Engineer: The target is an AAA family ATPase from Alcanivorax: MAELYAFAGLPGVGKTTLAIALAQRTGATYLRVDAVEQGLRNTCGLAIHAEGYELAAYMATDCLKQGLSVICDSCNTVAASRVGWQQAADAAGAACINIEVICSDAEEHRRRVVARTSSLPGLIVPTWSAVQAREYETWSVPVIRIDTAGRPAQACSEELFANLGV

The starting nanobody, numbered sequentially rather than by an antibody scheme, is: EVQLVESGGGLVQAGGSLRLSCAASGRTSSINSVGWFRQAPGKERTFVARIWFRIEFTYYADSVKGRFTISRDNAKNTVYLQMNSLKPEDTAIYYCAARKIGNTESYFDYWGQGTQVTVSS

The two are predicted to dock like this:
């Protein structure tokens, strides 16, 4: 049975690094909402609202129906997106496993945010103040939590793999 | 290396309840998750419910949500399927299956022999 892995976390916490590590470990399809959104802006000139999440969710359901596990890499900070990932998995008869990535050391998190560059053409990375202002709702459903503060990426990914049994 | 044995099947009237058991033996510490599947006569086997051992996750097929509950008794190495509000379309052979730690594929490693559930109208 295929699974949907729904990542969540503020910019700069190390979420994308862990999502890619899981994709390499499992062979799961990697879907990055930022890439979908930036592609729509670059190619179609769209003012993006929910289209990036909606398109990625559509693709996730299609992959799951083919027996391919899917990793959804997005900030995923509010209930609306979290429900959207659950609904995409349910449409394929697949489980949705939520993975929250945090950096509990605020200074380390700040340094990561200010040092960030993007490999996506045209993507503007957020400022530290924008990250601090981001709406982040508490979780009302089961979630695996990985704290990256003070730890190398490999240690965080091995903890994630152990939790998932992969 | 892991053996799974289902029990608790039988004949029940529509609206009734049954509890299935999946008893695991052998190298049970290698199990990551257990799922229940069912096969109606002349149909393909379909998913029913799944429970993960290392995380607090369960998952149900839409057709059984709110009626069936999967649970685990760690001390007995047993997974249960509580089936309430049973319908004639729940009539099937019920199988439990286990996925081992380290399996990154979509299949389950071990399967039980099945137990018959028959729901009369």
């Amino acid at each position: 049975m295929a699974e949907l892995y729904a990542f969540a976390g503020l910019p700069g916490v190390g979420k994308t690094t862990l999502a890619i590590a899981l994709a390499q470990r499992t062979g799961a399809t990697y879907l990055r909402v930022d890439a979908v959104e930036q592609g729509l802006r670059n190619t179609c000139g769209l003012a993006i609202h929910a289209e990036g999440y909606e398109l990625a969710a559509y693709m996730a359901t299609d992959c799951l129906k083919q027996g391919l596990s899917v990793i959804c890499d997005s900030c995923n900070t509010v209930a609306a997106s979290r429900v959207g990932w659950q609904q995409a998995a349910d449409a394929a008869g697949a489980a949705c496993i939520n993975i929250e990535v945090i950096c509990s050391d605020a200074e380390e998190h700040r340094r990561r945010v200010v040092a960030r560059t993007s490999s996506l053409p045209g993507l503007i990375v957020p400022t530290w103040s924008a990250v601090q202002a981001r709406e982040y709702e508490t979780w009302s459903v089961p979630v695996i939590r990985i704290d990256t503060a003070g730890r190398p990426a490999q240690a965080c990914s091995e903890e994630l793999f152990a939790n998932l049994g992969v | 290396e892991v053996q799974l044995v289902e029990s608790g099947g039988g004949l029940v009237q529509a609206g009734g309840s049954l509890r299935l058991s999946c008893a695991a033996s052998g190298r049970t510490s290698s199990i990551n998750s257990v799922g229940w599947f069912r096969q109606a006569p002349g149909k393909e086997r379909t998913f029913v419910a799944r429970i993960w051992f290392r995380i607090e996750f369960t998952y149900y097929a839409d057709s059984v949500k709110g009626r069936f509950t999967i649970s685990r008794d760690n001390a007995k190495n047993t997974v249960y399927l509580q089936m309430n509000s049973l319908k004639p379309e729940d009539t099937a052979i019920y199988y439990c299956a286990a996925r081992k730690i380290g399996n990154t594929e979509s299949y389950f490693d071990y399967w039980g022999q099945g137990t018959q559930v028959t729901v009369s109208s």

Analyst: All structures and binding effects here are computed predictions, not experimental measurements.

Engineer: The first round makes N32W and E56F in the binder. N32, in CDR1, hydrogen-bonds to the backbone of target L164, while E56, in CDR2, grazes target P142. Is the variant predicted to bind more strongly?

Analyst: No, far more weakly, so the starting design remains our template. No reliable binding pose emerges. Tryptophan may crowd a spot that suited a small polar residue, but either edit could be responsible.

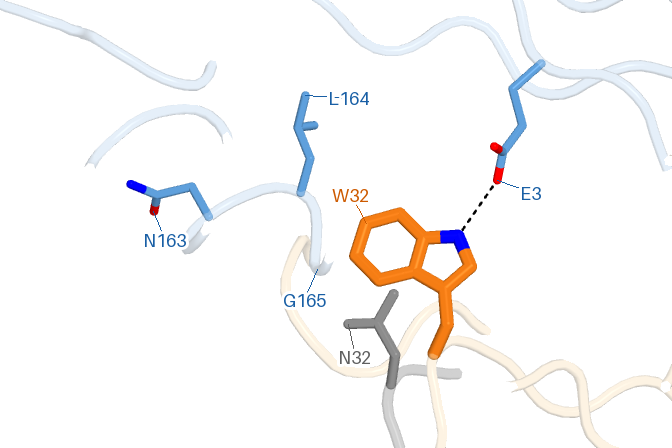
Binder edit N32W near target E3, N163, L164 and G165, with the old side chain gray, the new one orange and target residues blue. Dashes in these pictures mark polar contacts in a single prediction; the description keeps to bonds found in a majority of the models.

Engineer: Next come Y59K and R99S. Y59, in CDR2, rests against target M1 and G93 to A95, hydrogen-bonding to A94's backbone. R99, in CDR3, salt-bridges target E3 and hydrogen-bonds to M1's backbone. Would ordering this give me a better predicted binder?

Analyst: No, a much worse one, with no dependable pose. Lysine probably suits that largely nonpolar patch poorly, and serine cannot replace the salt bridge.

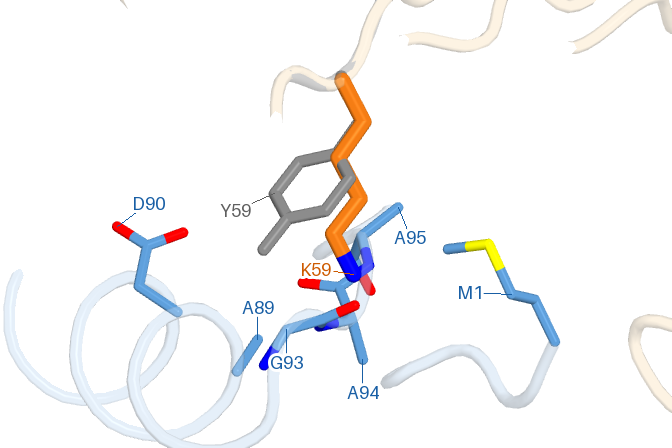
Y59K, overlaid on the earlier pose, with target M1, D90 and G93 to A95.

Engineer: Do F57L and I101N weaken predicted binding? F57, in CDR2, lies against target I97 and P142, and I101, in CDR3, against target G165.

Analyst: No, it is about unchanged, and the template stays. L57 keeps I97 but loses P142, and N101 only brushes G165. Binder R99 also loses its bonds to M1 and E3, while smaller contacts rearrange near the target's C-terminus. Neither large side chain seems essential.

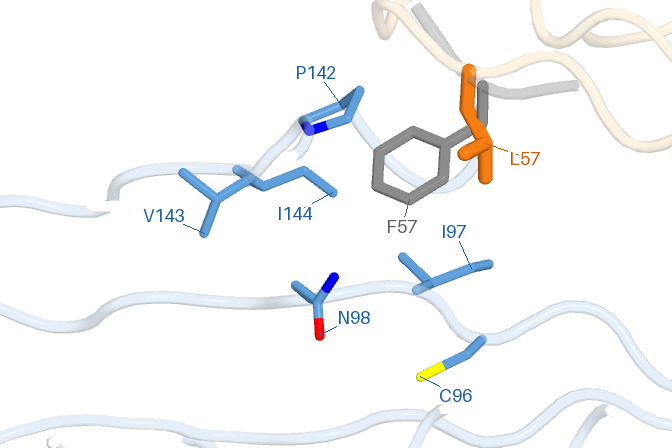
F57L beside target I97, P142 and I144.

Engineer: What about Y59E with S106D? Y59 covers target M1 and G93 to A95, and S106, in CDR3, nestles against M1 with a backbone-to-backbone hydrogen bond. Is this a stronger predicted binder than the template?

Analyst: No, far weaker, and the model cannot place it reliably. The added carboxylates may be repelled by target D90 and E3, or be costly to bury.

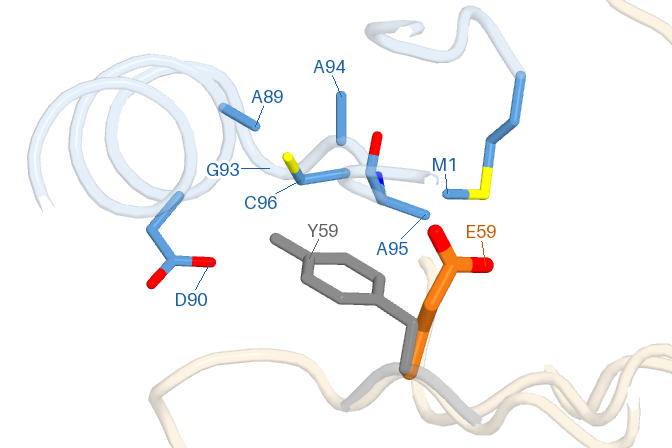
Y59E, overlaid on the earlier pose, with target M1, D90 and G93 to A95.

Engineer: Take R50F and T104N. R50, in CDR2, salt-bridges target E3, and T104, in CDR3, sits against target T26 and V166. Should I expect a better binder if I order it?

Analyst: No, a far worse one is predicted, without a settled pose. Phenylalanine cannot pair with E3's charge, and asparagine lacks threonine's methyl group for packing. Either loss could matter.

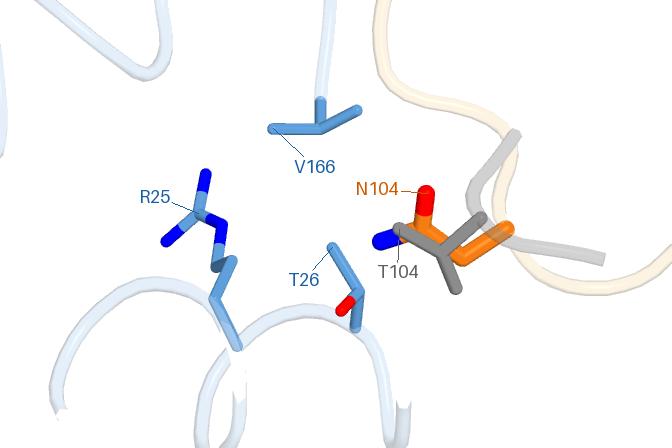
T104N, overlaid on the earlier pose, with target R25, T26 and V166.

Engineer: F57L returns, now with Y107T. F57 contacts target I97 and P142, while Y107, in CDR3, just reaches target M1. Is predicted binding weaker?

Analyst: No, stronger, and this becomes the template. L57 rests on I97, and T107 still only skims M1. F57L gave no gain alongside I101N, which points toward Y107T, unless I101N masked a benefit. The contacts don't explain the improvement.

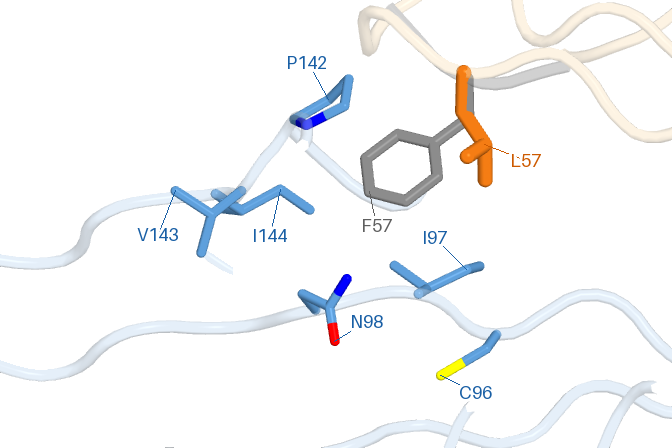
F57L with target C96 to N98 and P142 to I144.

Engineer: On that template, consider R54Q and G102Y. R54, in CDR2, lightly touches target A162, N163 and G165. G102, in CDR3, hydrogen-bonds backbone to backbone with G165. Is the variant predicted to be stronger?

Analyst: No, much weaker, with no credible pose. Glycine may allow a close approach or loop shape that tyrosine prevents, though losing R54's charge could contribute.

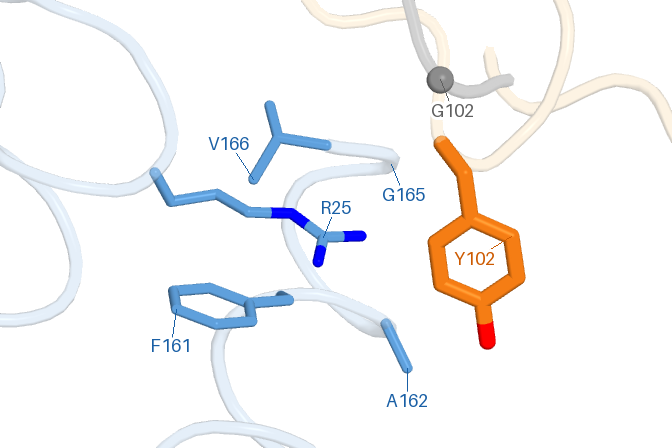
G102Y among target R25, F161, A162, G165 and V166.

Engineer: R50P and R99N replace the arginines that salt-bridge target E3, with R99 also bonding to M1's backbone. Would ordering this get me a better predicted binder?

Analyst: No, a far worse one that finds no convincing pose. E3 probably needs a positive partner, and proline may also distort the binder's strand.

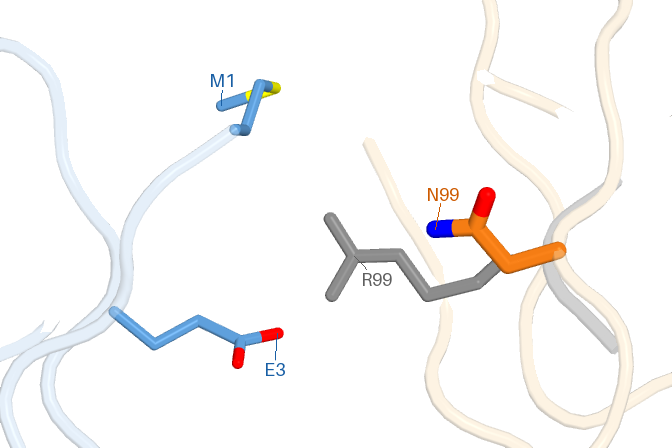
R99N, overlaid on the earlier pose, with target M1 and E3.

Engineer: Now R50I and L57D. R50 pairs with target E3, and L57 leans on target I97. Do these weaken the modelled binding?

Analyst: Yes, greatly, and no trustworthy pose remains. A charge pair is removed, and a charge is placed against a hydrophobic side chain. Each R50 replacement has fared badly, suggesting that arginine matters, though each came with another edit.

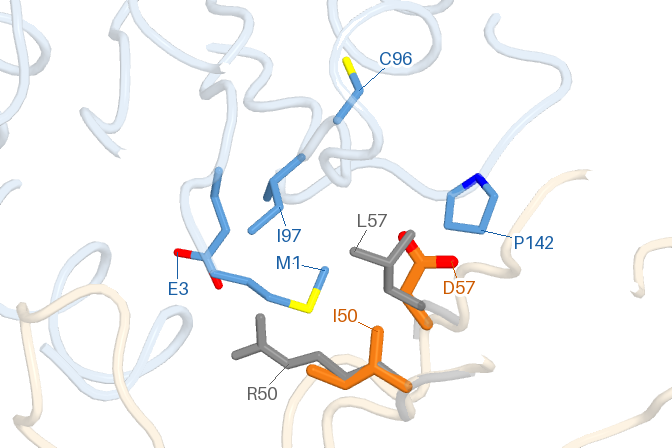
L57D and R50I, overlaid on the earlier pose, with target M1, E3, I97 and P142.

Engineer: This round pairs E56D with Y59I. In the template, E56 lies against target P142. Y59 covers target G93 to A95 and hydrogen-bonds to D90 and A94's backbone. Is it a stronger predicted binder?

Analyst: Yes, stronger, and both edits carry forward. D56 has no consistent target contact, and I59 only grazes A95 to I97. The pose shifts: binder framework residue T46 meets G93, and its neighbour F47 leaves M1 to rest on A94 and bond backbone to backbone with G93. Binder W52 and I55 release A95 and I97, respectively.

Perhaps a smaller, uncharged residue at 59 lets the framework approach. That fits the poor results with lysine and glutamate, but E56D may share the credit.

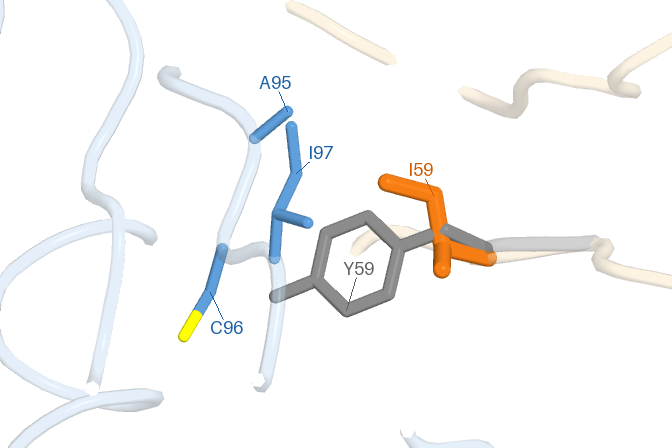
Y59I with target A95, C96 and I97, the old binder overlaid on the new pose.

Engineer: Then R99I and S106R. R99 salt-bridges target E3, while S106 hydrogen-bonds to target S69 and, backbone to backbone, to M1. Would this be a better binder to order, going by the predictions?

Analyst: No, a worse one. I99 makes no lasting contact. R106 keeps the M1 bond, salt-bridges E3 and reaches the backbones of L164 and G165. However, the pose shifts, restoring the older packing and losing the framework contacts at G93 and A94. That loss may outweigh the new bonds.

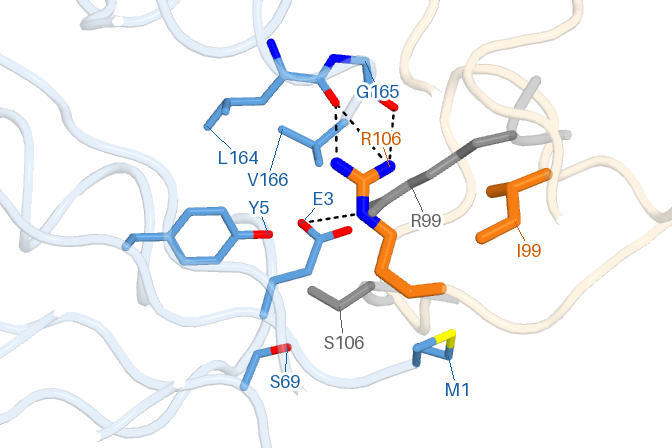
S106R and R99I with target M1, E3, S69, L164 and G165.

Engineer: N103D and T107S both fall in CDR3. N103 brushes target G165 and V166, and T107 brushes M1. Is the binder predicted to weaken?

Analyst: Yes, sharply, with no reliable pose. Such light contacts don't explain it. Aspartate might be repelled by the target's terminal carboxylate at V166, or the loop's shape might change.

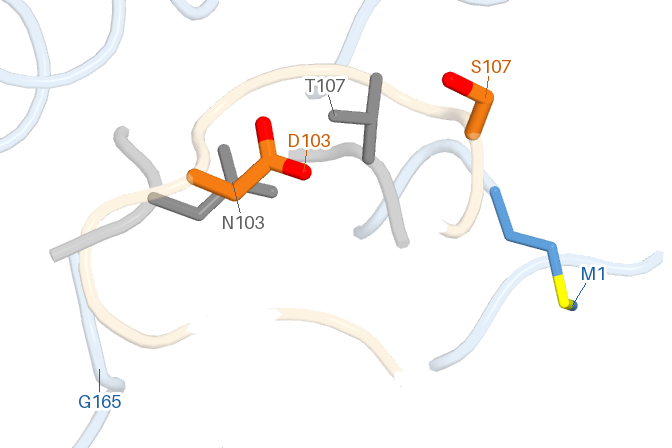
N103D and T107S with target M1 and G165.

Engineer: How about I101E and S106A? I101 now just skims target G165, and S106 bonds to target S69 and M1's backbone. Is predicted binding stronger than the template's?

Analyst: Yes, stronger, so this is the new template. E101 still only skims G165. A106 keeps the M1 backbone bond, gives up S69 and tucks against target A2. A small nonpolar group may fit here better than aspartate or arginine, though I101E's share is unknown.

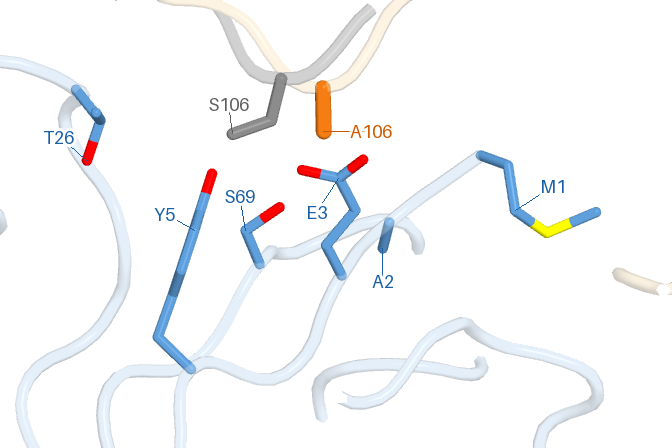
S106A beside target M1, A2, E3 and S69.

Engineer: Consider L57D with E101K. L57 now rests on target P142 and I144, and E101 grazes G165. Would ordering it give a better predicted binder?

Analyst: No, a much worse one, lacking a dependable pose. Both variants carrying L57D fare this way, suggesting that this hydrophobic patch resists a carboxylate. The charge reversal at 101 may also hurt.

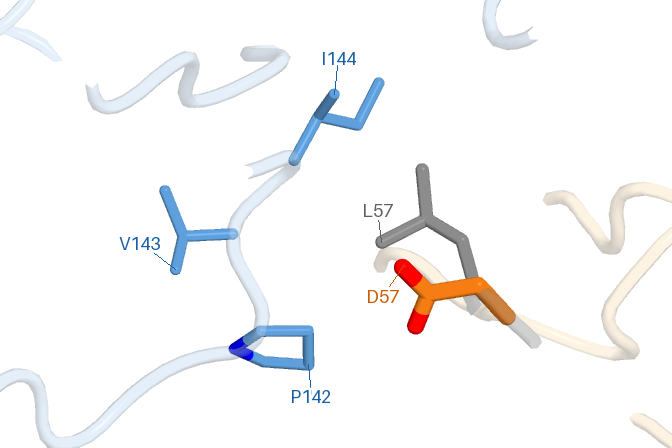
L57D, overlaid on the earlier pose, with target P142, V143 and I144.

Engineer: N103R and T107F change residues that lightly touch target G165 and V166, and M1, respectively. Do they make a weaker predicted binder?

Analyst: Yes, far weaker, so the template stands. R103 gains a backbone-to-backbone bond with G165, and F107 hardly meets M1, so the contacts don't account for the drop. An aromatic at 107 may be unfavourable, consistent with the gain in the Y107T round, but N103R could equally be responsible.

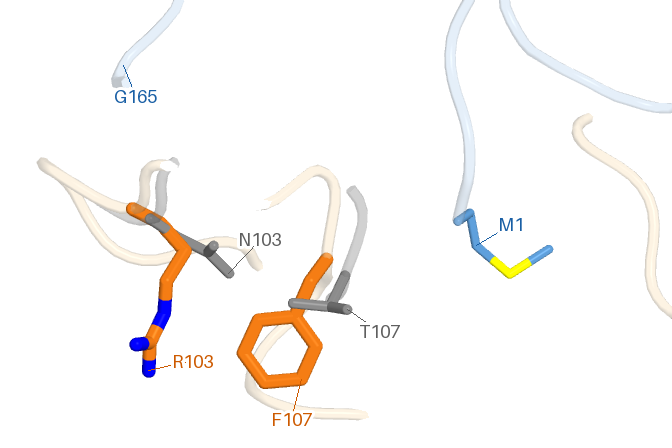
N103R and T107F with target M1 and G165.

Engineer: Which design comes out best overall?

Analyst: The one carrying E56D, F57L, Y59I, I101E, S106A and Y107T. It is predicted to bind far better than the start, with a confidently modelled interface: EVQLVESGGGLVQAGGSLRLSCAASGRTSSINSVGWFRQAPGKERTFVARIWFRIDLTIYADSVKGRFTISRDNAKNTVYLQMNSLKPEDTAIYYCAARKEGNTEATFDYWGQGTQVTVSS

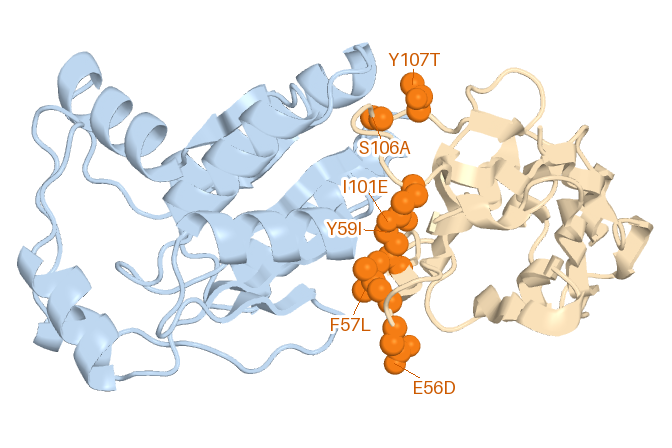
The whole final complex, target pale blue and binder pale orange, with side chains that differ from the start as orange spheres.

Engineer: So what does this target want from a binder?

Analyst: The predictions favor positive charge at target E3, supplied by binder R50 and R99. They favor hydrophobic side chains over target I97, P142 and I144, supplied by W52, I55 and L57. An uncharged isoleucine at 59 accompanies the preferred pose, with framework T46 and F47 against target G93 to A95.

Small CDR3 residues suit the target's chain ends: G102 bonds to G165's backbone, A106 bonds to M1's, and T104 rests on R25 and V166. Keep binder N103 and T107 too, despite their light contacts.

The predictions argue against removing the E3-pairing arginines, placing charge at 57, 59 or 106, and adding bulk at 32 or 102. Because the edits came in pairs, each preference for a single position remains an inference.